Student: The target is a LytR/AlgR family response regulator transcription factor from Bacteroidota, possibly just one domain.

Target: RPSPELPETPYLLVNVNKKRVKIFLADILYIESKKEYINIVTSQQAYLTKYPLGEIDQQLDKARFIRIHRSFIVAKEKIRAFNSAEVEIGGEQIPIGRSYKELVLSMLGEPLG

Starting minibinder: MIEAKVEKKGDIYILKLIIEGMEFIATLDKDGDLTITPPKNRKMSVFLSEDGSYNAIWDKIGPEAEKLADKVLKIIEDNKDELLELVKKLMQ

Predicted starting complex, target first:
Amino acid sequence: RPSPELPETPYLLVNVNKKRVKIFLADILYIESKKEYINIVTSQQAYLTKYPLGEIDQQLDKARFIRIHRSFIVAKEKIRAFNSAEVEIGGEQIPIGRSYKELVLSMLGEPLG
Amino acid sequence: MIEAKVEKKGDIYILKLIIEGMEFIATLDKDGDLTITPPKNRKMSVFLSEDGSYNAIWDKIGPEAEKLADKVLKIIEDNKDELLELVKKLMQ
């Protein structure tokens, strides 16, 4: 009989001009907007690519990722600490945008449904 | 080769494309950049710049999803020049 299928591990597939990169969701710490580029920061390295932050925000699983600032999407499971002004991820303090505060604090305190 | 129905909404164009029998929705922004989304239920988009470089991001799980991503990327690559010509005509 054929070999059993391996369990699927969720990933983000990024293709930059014929070069294909798998970025596993479990490795992503946060995504930062830098003008027309996004910087996808993982535990191992960062990937800079020309792509609108709003488009990737629409595609990412909201159970795993939360947009906390017009310039930042963070992985909820990677947040080590937070207050009303910022979250801590990987030794970095990432700000919570003023217009994002109510939503962010409600989501960080809500049970997963 | 590419069938296109184009609607202008403010500063952008919304395109319904049929390429190699597959339907896509695309948005052409005021800067000449094209964002192409494959059929519904696919979390993939291809960002094609006017210089012919493209980036694609896809939130996928499993080998069936990877096969679809490969097919979409090949279709875009194989038809990139015609897509860029369409963009050029719309942006004049």

Tutor: All structures and binding effects here are predicted from computer models, not measured.

Student: The first trial mutates the binder: Y to D at position 54, I to L at 57 and P to I at 63. Y54 pairs backbones with target N17, I57 nestles among target L12, V14, Y51 and I56, and P63 has no steady contact. Where does this variant stand?

Tutor: Behind the start in predicted binding, with no reliable pose. Leucine's different branching may fit that hydrophobic patch poorly, but no mutation is isolated. The start remains our template.

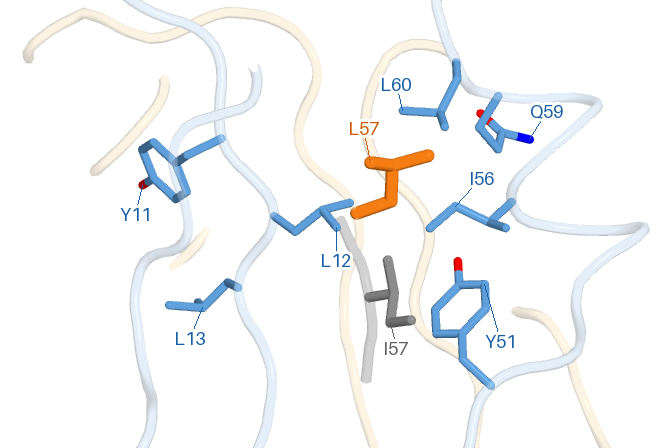
I to L at 57 near target L12, Y51 and I56, with old side chains gray, new ones orange and target residues blue. Dashes in these pictures mark polar contacts in a single prediction; the text goes by what most predictions agree on, which may be fewer bonds.

Student: Next come F to L at 47 and K to L at 60. F47 rests on target K50, Y51 and P52, while K60 pairs backbones with target Y11 and leans against it. What do you anticipate?

Tutor: A predicted decline. No convincing complex emerges, so contacts cannot explain it.

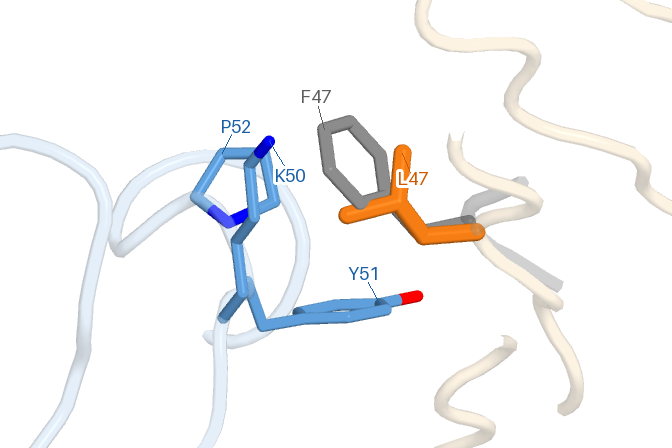
F to L at 47, beside target K50, Y51 and P52.

Student: Take A to E at 56 and E to R at 77. A56 pairs backbones with target N15, and E77 forms a salt bridge with target K18. Is that bad news?

Tutor: Yes, predicted binding falls, and the pose is uncertain. Arginine might repel K18, or glutamate might crowd the paired strands.

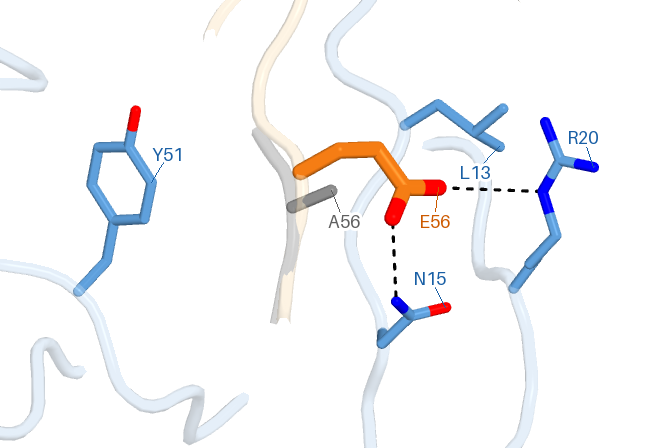
A to E at 56, near target L13, N15 and R20.

Student: Would K to E at 43 and G to S at 62 make the binder better? The old residues only graze target Q59 and E8, respectively.

Tutor: Probably not; it looks worse in the model, without a dependable pose. Such faint contacts offer little explanation.

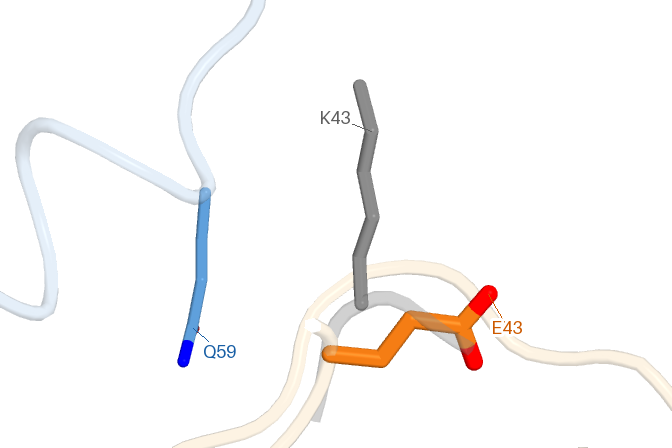
K to E at 43, beside target Q59.

Student: How is binding affected by W to F at 58, D to V at 59 and K to L at 60? W58 and K60 pair backbones with target L13 and Y11, respectively, and lie against them. D59 brushes Y11.

Tutor: Positively, by prediction, and this becomes the template. Both backbone pairings survive. F58 loses its packing on L13, but L60 covers both Y11 and L13, and V59 reaches target L12 and Q59. Binder K43 gains hydrogen bonds to Q59. Replacing two charges with nonpolar groups plausibly suits this hydrophobic strand, though the three mutations share the credit.

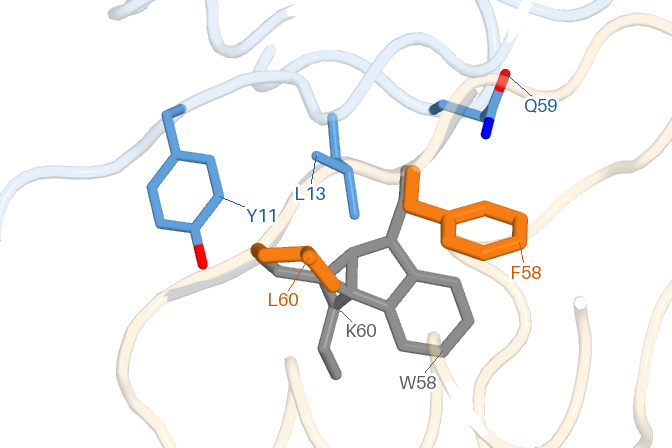
W to F at 58 and K to L at 60, with target Y11, L13 and Q59.

Student: What is your verdict on M to A at 44 and I to Y at 61? M44 skims target Q59, and I61 sits against target E8 and P10.

Tutor: Strongly unfavourable; predicted binding drops sharply. Y61 keeps only P10, and binder S45 loses target E55. The ring may be too bulky for this loop.

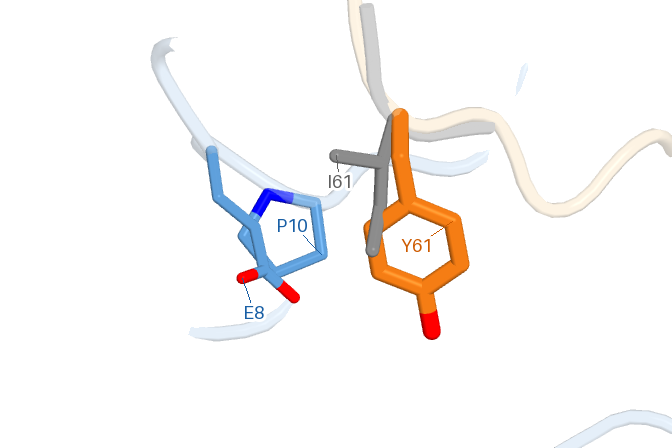
I to Y at 61, near target E8 and P10.

Student: Consider K to N at 43, I to H at 57 and E to L at 66. K43 hydrogen-bonds to target Q59, I57 fills the hydrophobic patch, and E66 hydrogen-bonds to target Y11. Where does that stand?

Tutor: Far behind the template in the predictions, with no trustworthy pose. Burying polar histidine among nonpolar groups is one plausible cause.

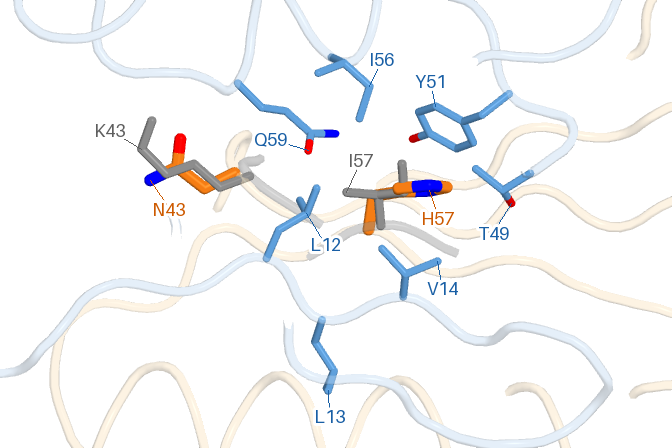
I to H at 57 and K to N at 43, with target L12, V14, Y51, I56 and Q59.

Student: What would you expect from I to V at 61, which touches target E8 and P10, plus E to R at 66, which bonds to target Y11?

Tutor: A predicted improvement, so both are carried forward. V61 retains its contacts, and R66 trades the hydrogen bond for packing on target L13. Arginine's long hydrocarbon stem may help cover that leucine, but valine could matter too.

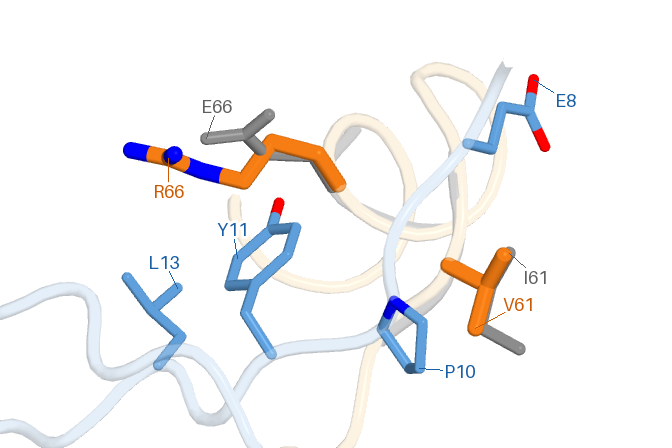
I to V at 61 and E to R at 66, with target E8, P10, Y11 and L13.

Student: Are R to N at 42, F to L at 47 and V to Y at 61 bad news? R42 hydrogen-bonds to target Q58, F47 covers target K50 through P52, and V61 meets target E8 and P10.

Tutor: Yes, very bad for predicted binding, and no pose is convincing. Tyrosine at 61 again accompanies a large loss, which is suggestive without isolating it.

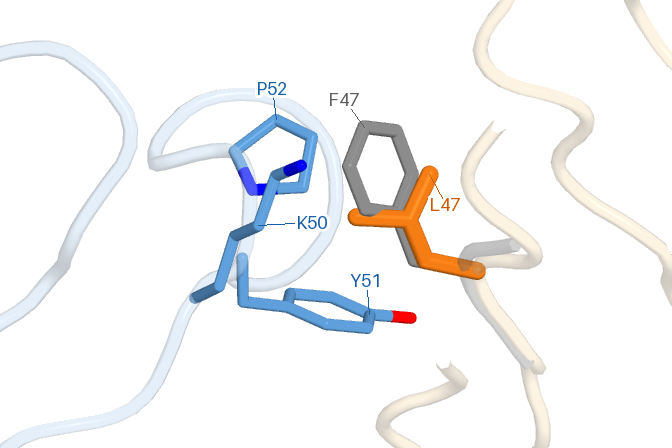
F to L at 47, against target K50, Y51 and P52.

Student: Would K to G at 43 and E to D at 77 help? K43 bonds to target Q59, and in this template E77 bridges to target R20.

Tutor: Probably not; the prediction is much worse. G43 keeps just its backbone bond, D77 switches to target K18, and binder R66 lies near the like charge of R20. Glycine may also loosen the loop.

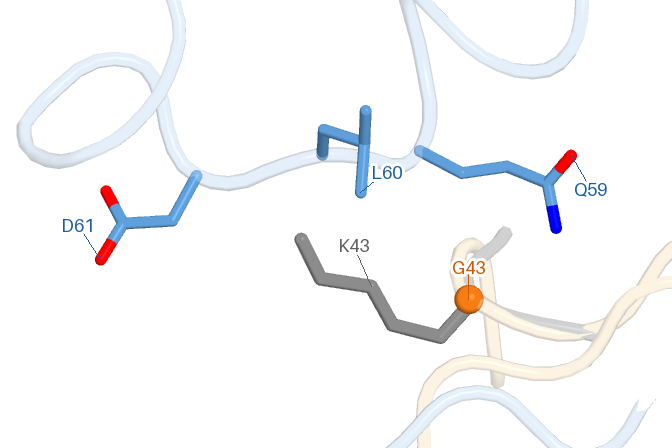
K to G at 43, near target Q59, L60 and D61.

Student: How do P to Y at 63 and R to F at 66 affect binding? P63 grazes target E8, and R66 rests on target L13.

Tutor: Negatively, in the model. F66 still covers L13, while Y63 finds no steady partner. The contacts don't clearly account for the loss.

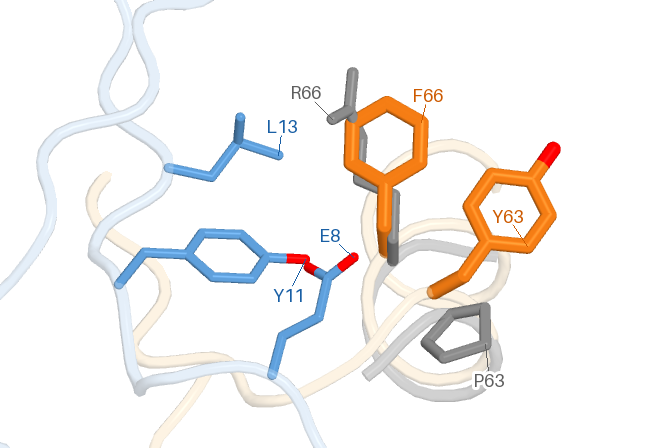
R to F at 66 and P to Y at 63, with target E8, Y11 and L13.

Student: Your verdict on T to I at 35, which touches target E55, with R to E at 66, which touches target L13?

Tutor: Unfavourable; computed binding goes down. I35 stays on E55, and E66 leaves L13 to bond with target Y11 again. That fits a preference for arginine, although position 35 changes too.

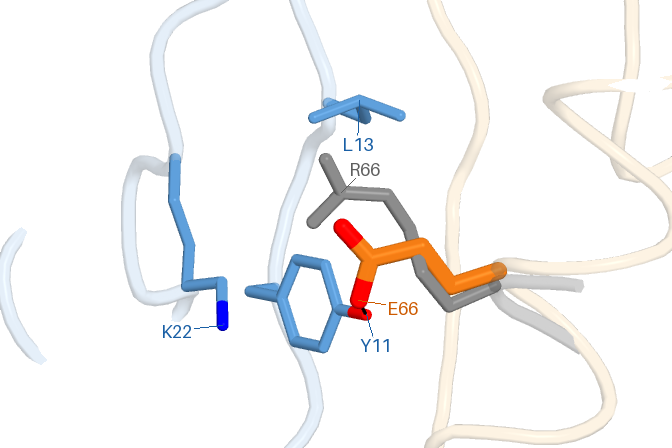
R to E at 66, near target Y11, L13 and K22.

Student: Now T to N at 35, S to E at 45 and D to F at 70. T35 touches target E55, S45 hydrogen-bonds to target Y51, and D70 bridges to target R20. Where does this land?

Tutor: Far behind the template, the model predicts, with no reliable pose. Phenylalanine cannot make the salt bridge, and E45 may be repelled by target E55.

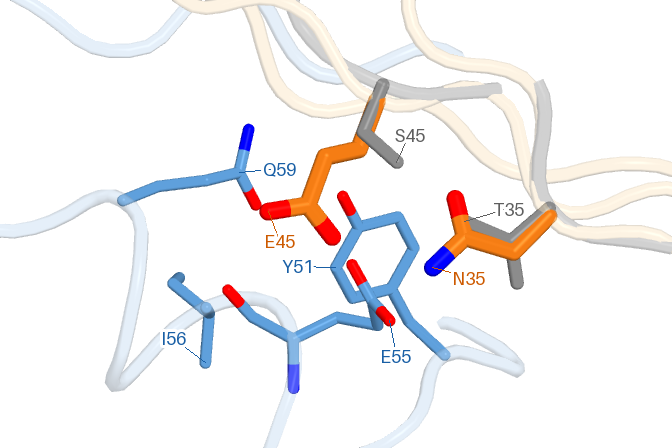
S to E at 45 and T to N at 35, overlaid on the template's pose near target Y51, E55 and Q59.

Student: What do you anticipate from T to M at 35, against target E55, and F to L at 47, against target K50, Y51 and P52?

Tutor: A predicted gain, making this the template. M35 reaches both P52 and E55, while L47 keeps only K50, and several polar contacts disappear. Methionine may take over the surface that phenylalanine vacates. L47 also appears in two losing trials, so its value may depend on its neighbours.

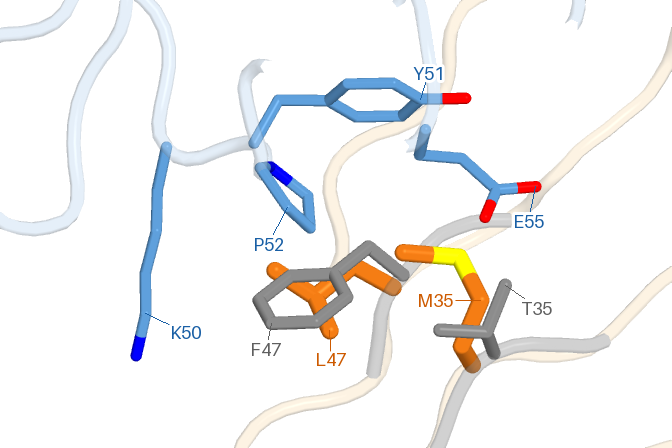
F to L at 47 and T to M at 35, with target K50, Y51, P52 and E55.

Student: Is S to V at 53 with R to I at 66 bad news? S53 brushes target N17, and R66 lies on target L13, near target R20.

Tutor: Yes, a large predicted loss. V53 still only brushes N17, and I66 moves to target Y11. Losing cover on L13 may outweigh any relief from charge repulsion.

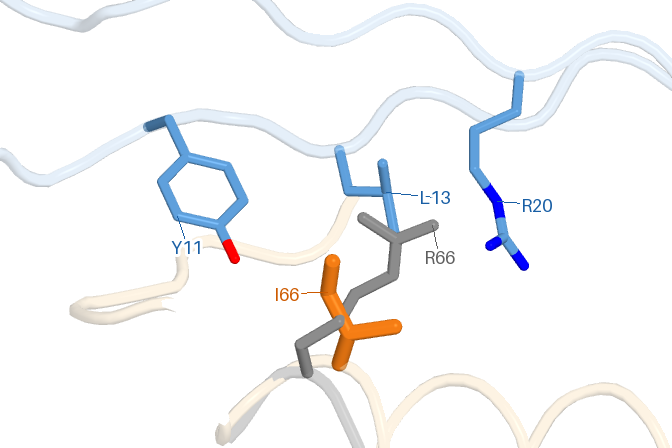
R to I at 66, with target Y11, L13 and R20.

Student: Would F to Y at 58 and L to Y at 73 improve things? F58 pairs with and lies on target L13, and L73 touches target N15 and R20.

Tutor: Probably not; modelled binding looks far worse. Y58 keeps its contacts, but Y73 loses N15. Perhaps the extra bulk and hydroxyls are hard to accommodate.

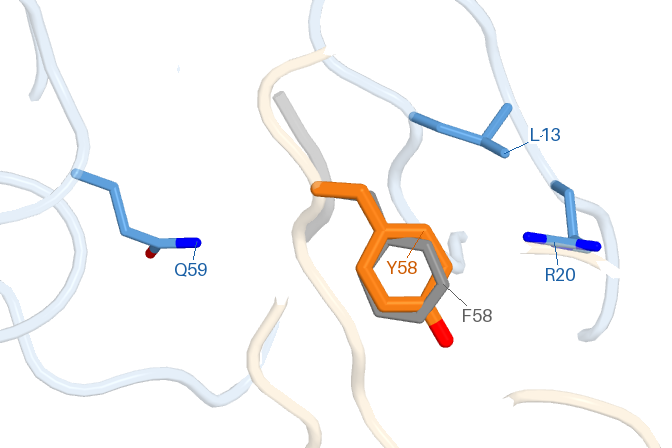
F to Y at 58, near target L13, R20 and Q59.

Student: How is binding affected by N to E at 55, F to P at 58 and L to A at 60? N55 hydrogen-bonds to target T49 and touches K50; F58 and L60 pair with and cover target L13 and Y11.

Tutor: Very negatively, by prediction, with no credible pose. Proline lacks a backbone NH, so it probably disrupts strand pairing, while alanine offers little packing.

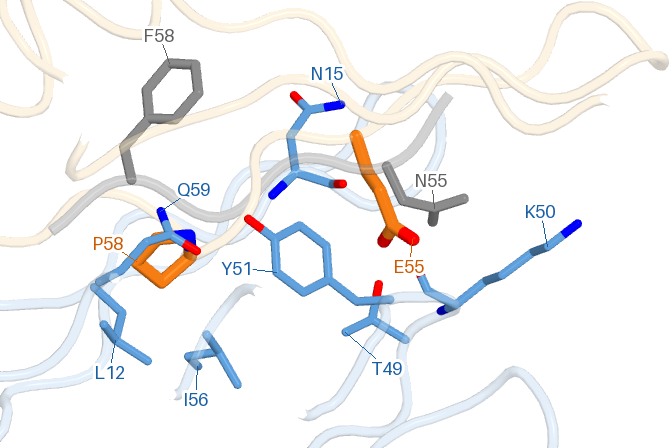
N to E at 55 and F to P at 58, overlaid on the template's pose near target L12, N15, T49 and K50.

Student: And your verdict on V to I at 59 with L to F at 60? V59 touches target L12 and Q59, and binder L60 covers target Y11 and L13.

Tutor: Strongly unfavourable in the predictions. Both keep those contacts, and I59 adds target L60, but binder V61 loses target E8 and P10, and binder R66 loses L13. The larger side chains may push their neighbours away.

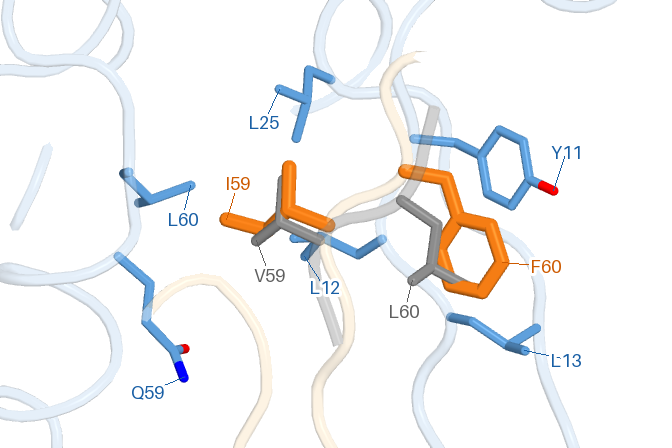
V to I at 59 and L to F at 60, with target Y11, L12, L13 and Q59.

Student: Which design is best overall?

Tutor: The template carrying M35, L47, F58, V59, L60, V61 and R66. It is predicted to bind far better than the start, with a confidently modelled interface.

Final design: MIEAKVEKKGDIYILKLIIEGMEFIATLDKDGDLMITPPKNRKMSVLLSEDGSYNAIFVLVGPEARKLADKVLKIIEDNKDELLELVKKLMQ

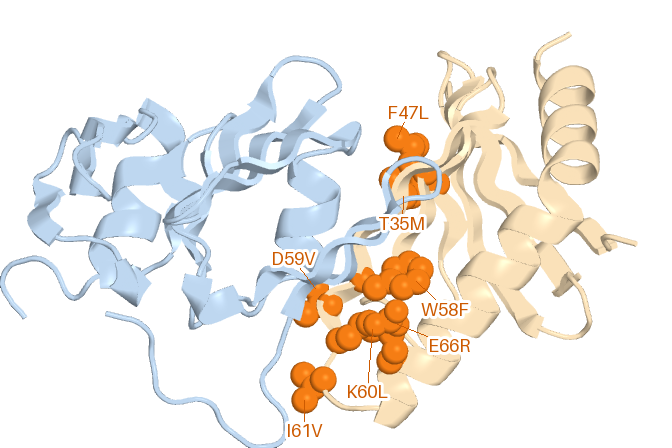
The whole final complex, with the target pale blue, the binder pale orange and mutated side chains as orange spheres.

Student: What does this target want from a binder?

Tutor: The predictions favor a strand whose positions 54, 56, 58 and 60 pair backbones with target N17, N15, L13 and Y11. Nonpolar side chains carry the core: isoleucine at 57, phenylalanine at 58, valine at 59 and 61, and leucine at 60. Around it, they favor long side chains at 35 and 66, methionine over target P52 and arginine over target L13, and leucine at 73. Polar support comes from binder K43, S45 and N55, with acids at 70 and 77 facing target R20 and K18.

They disfavor proline in the pairing strand, histidine at 57, extra bulk at 59 through 61, and removing those acids. Every trial combines mutations, so each preference remains an inference.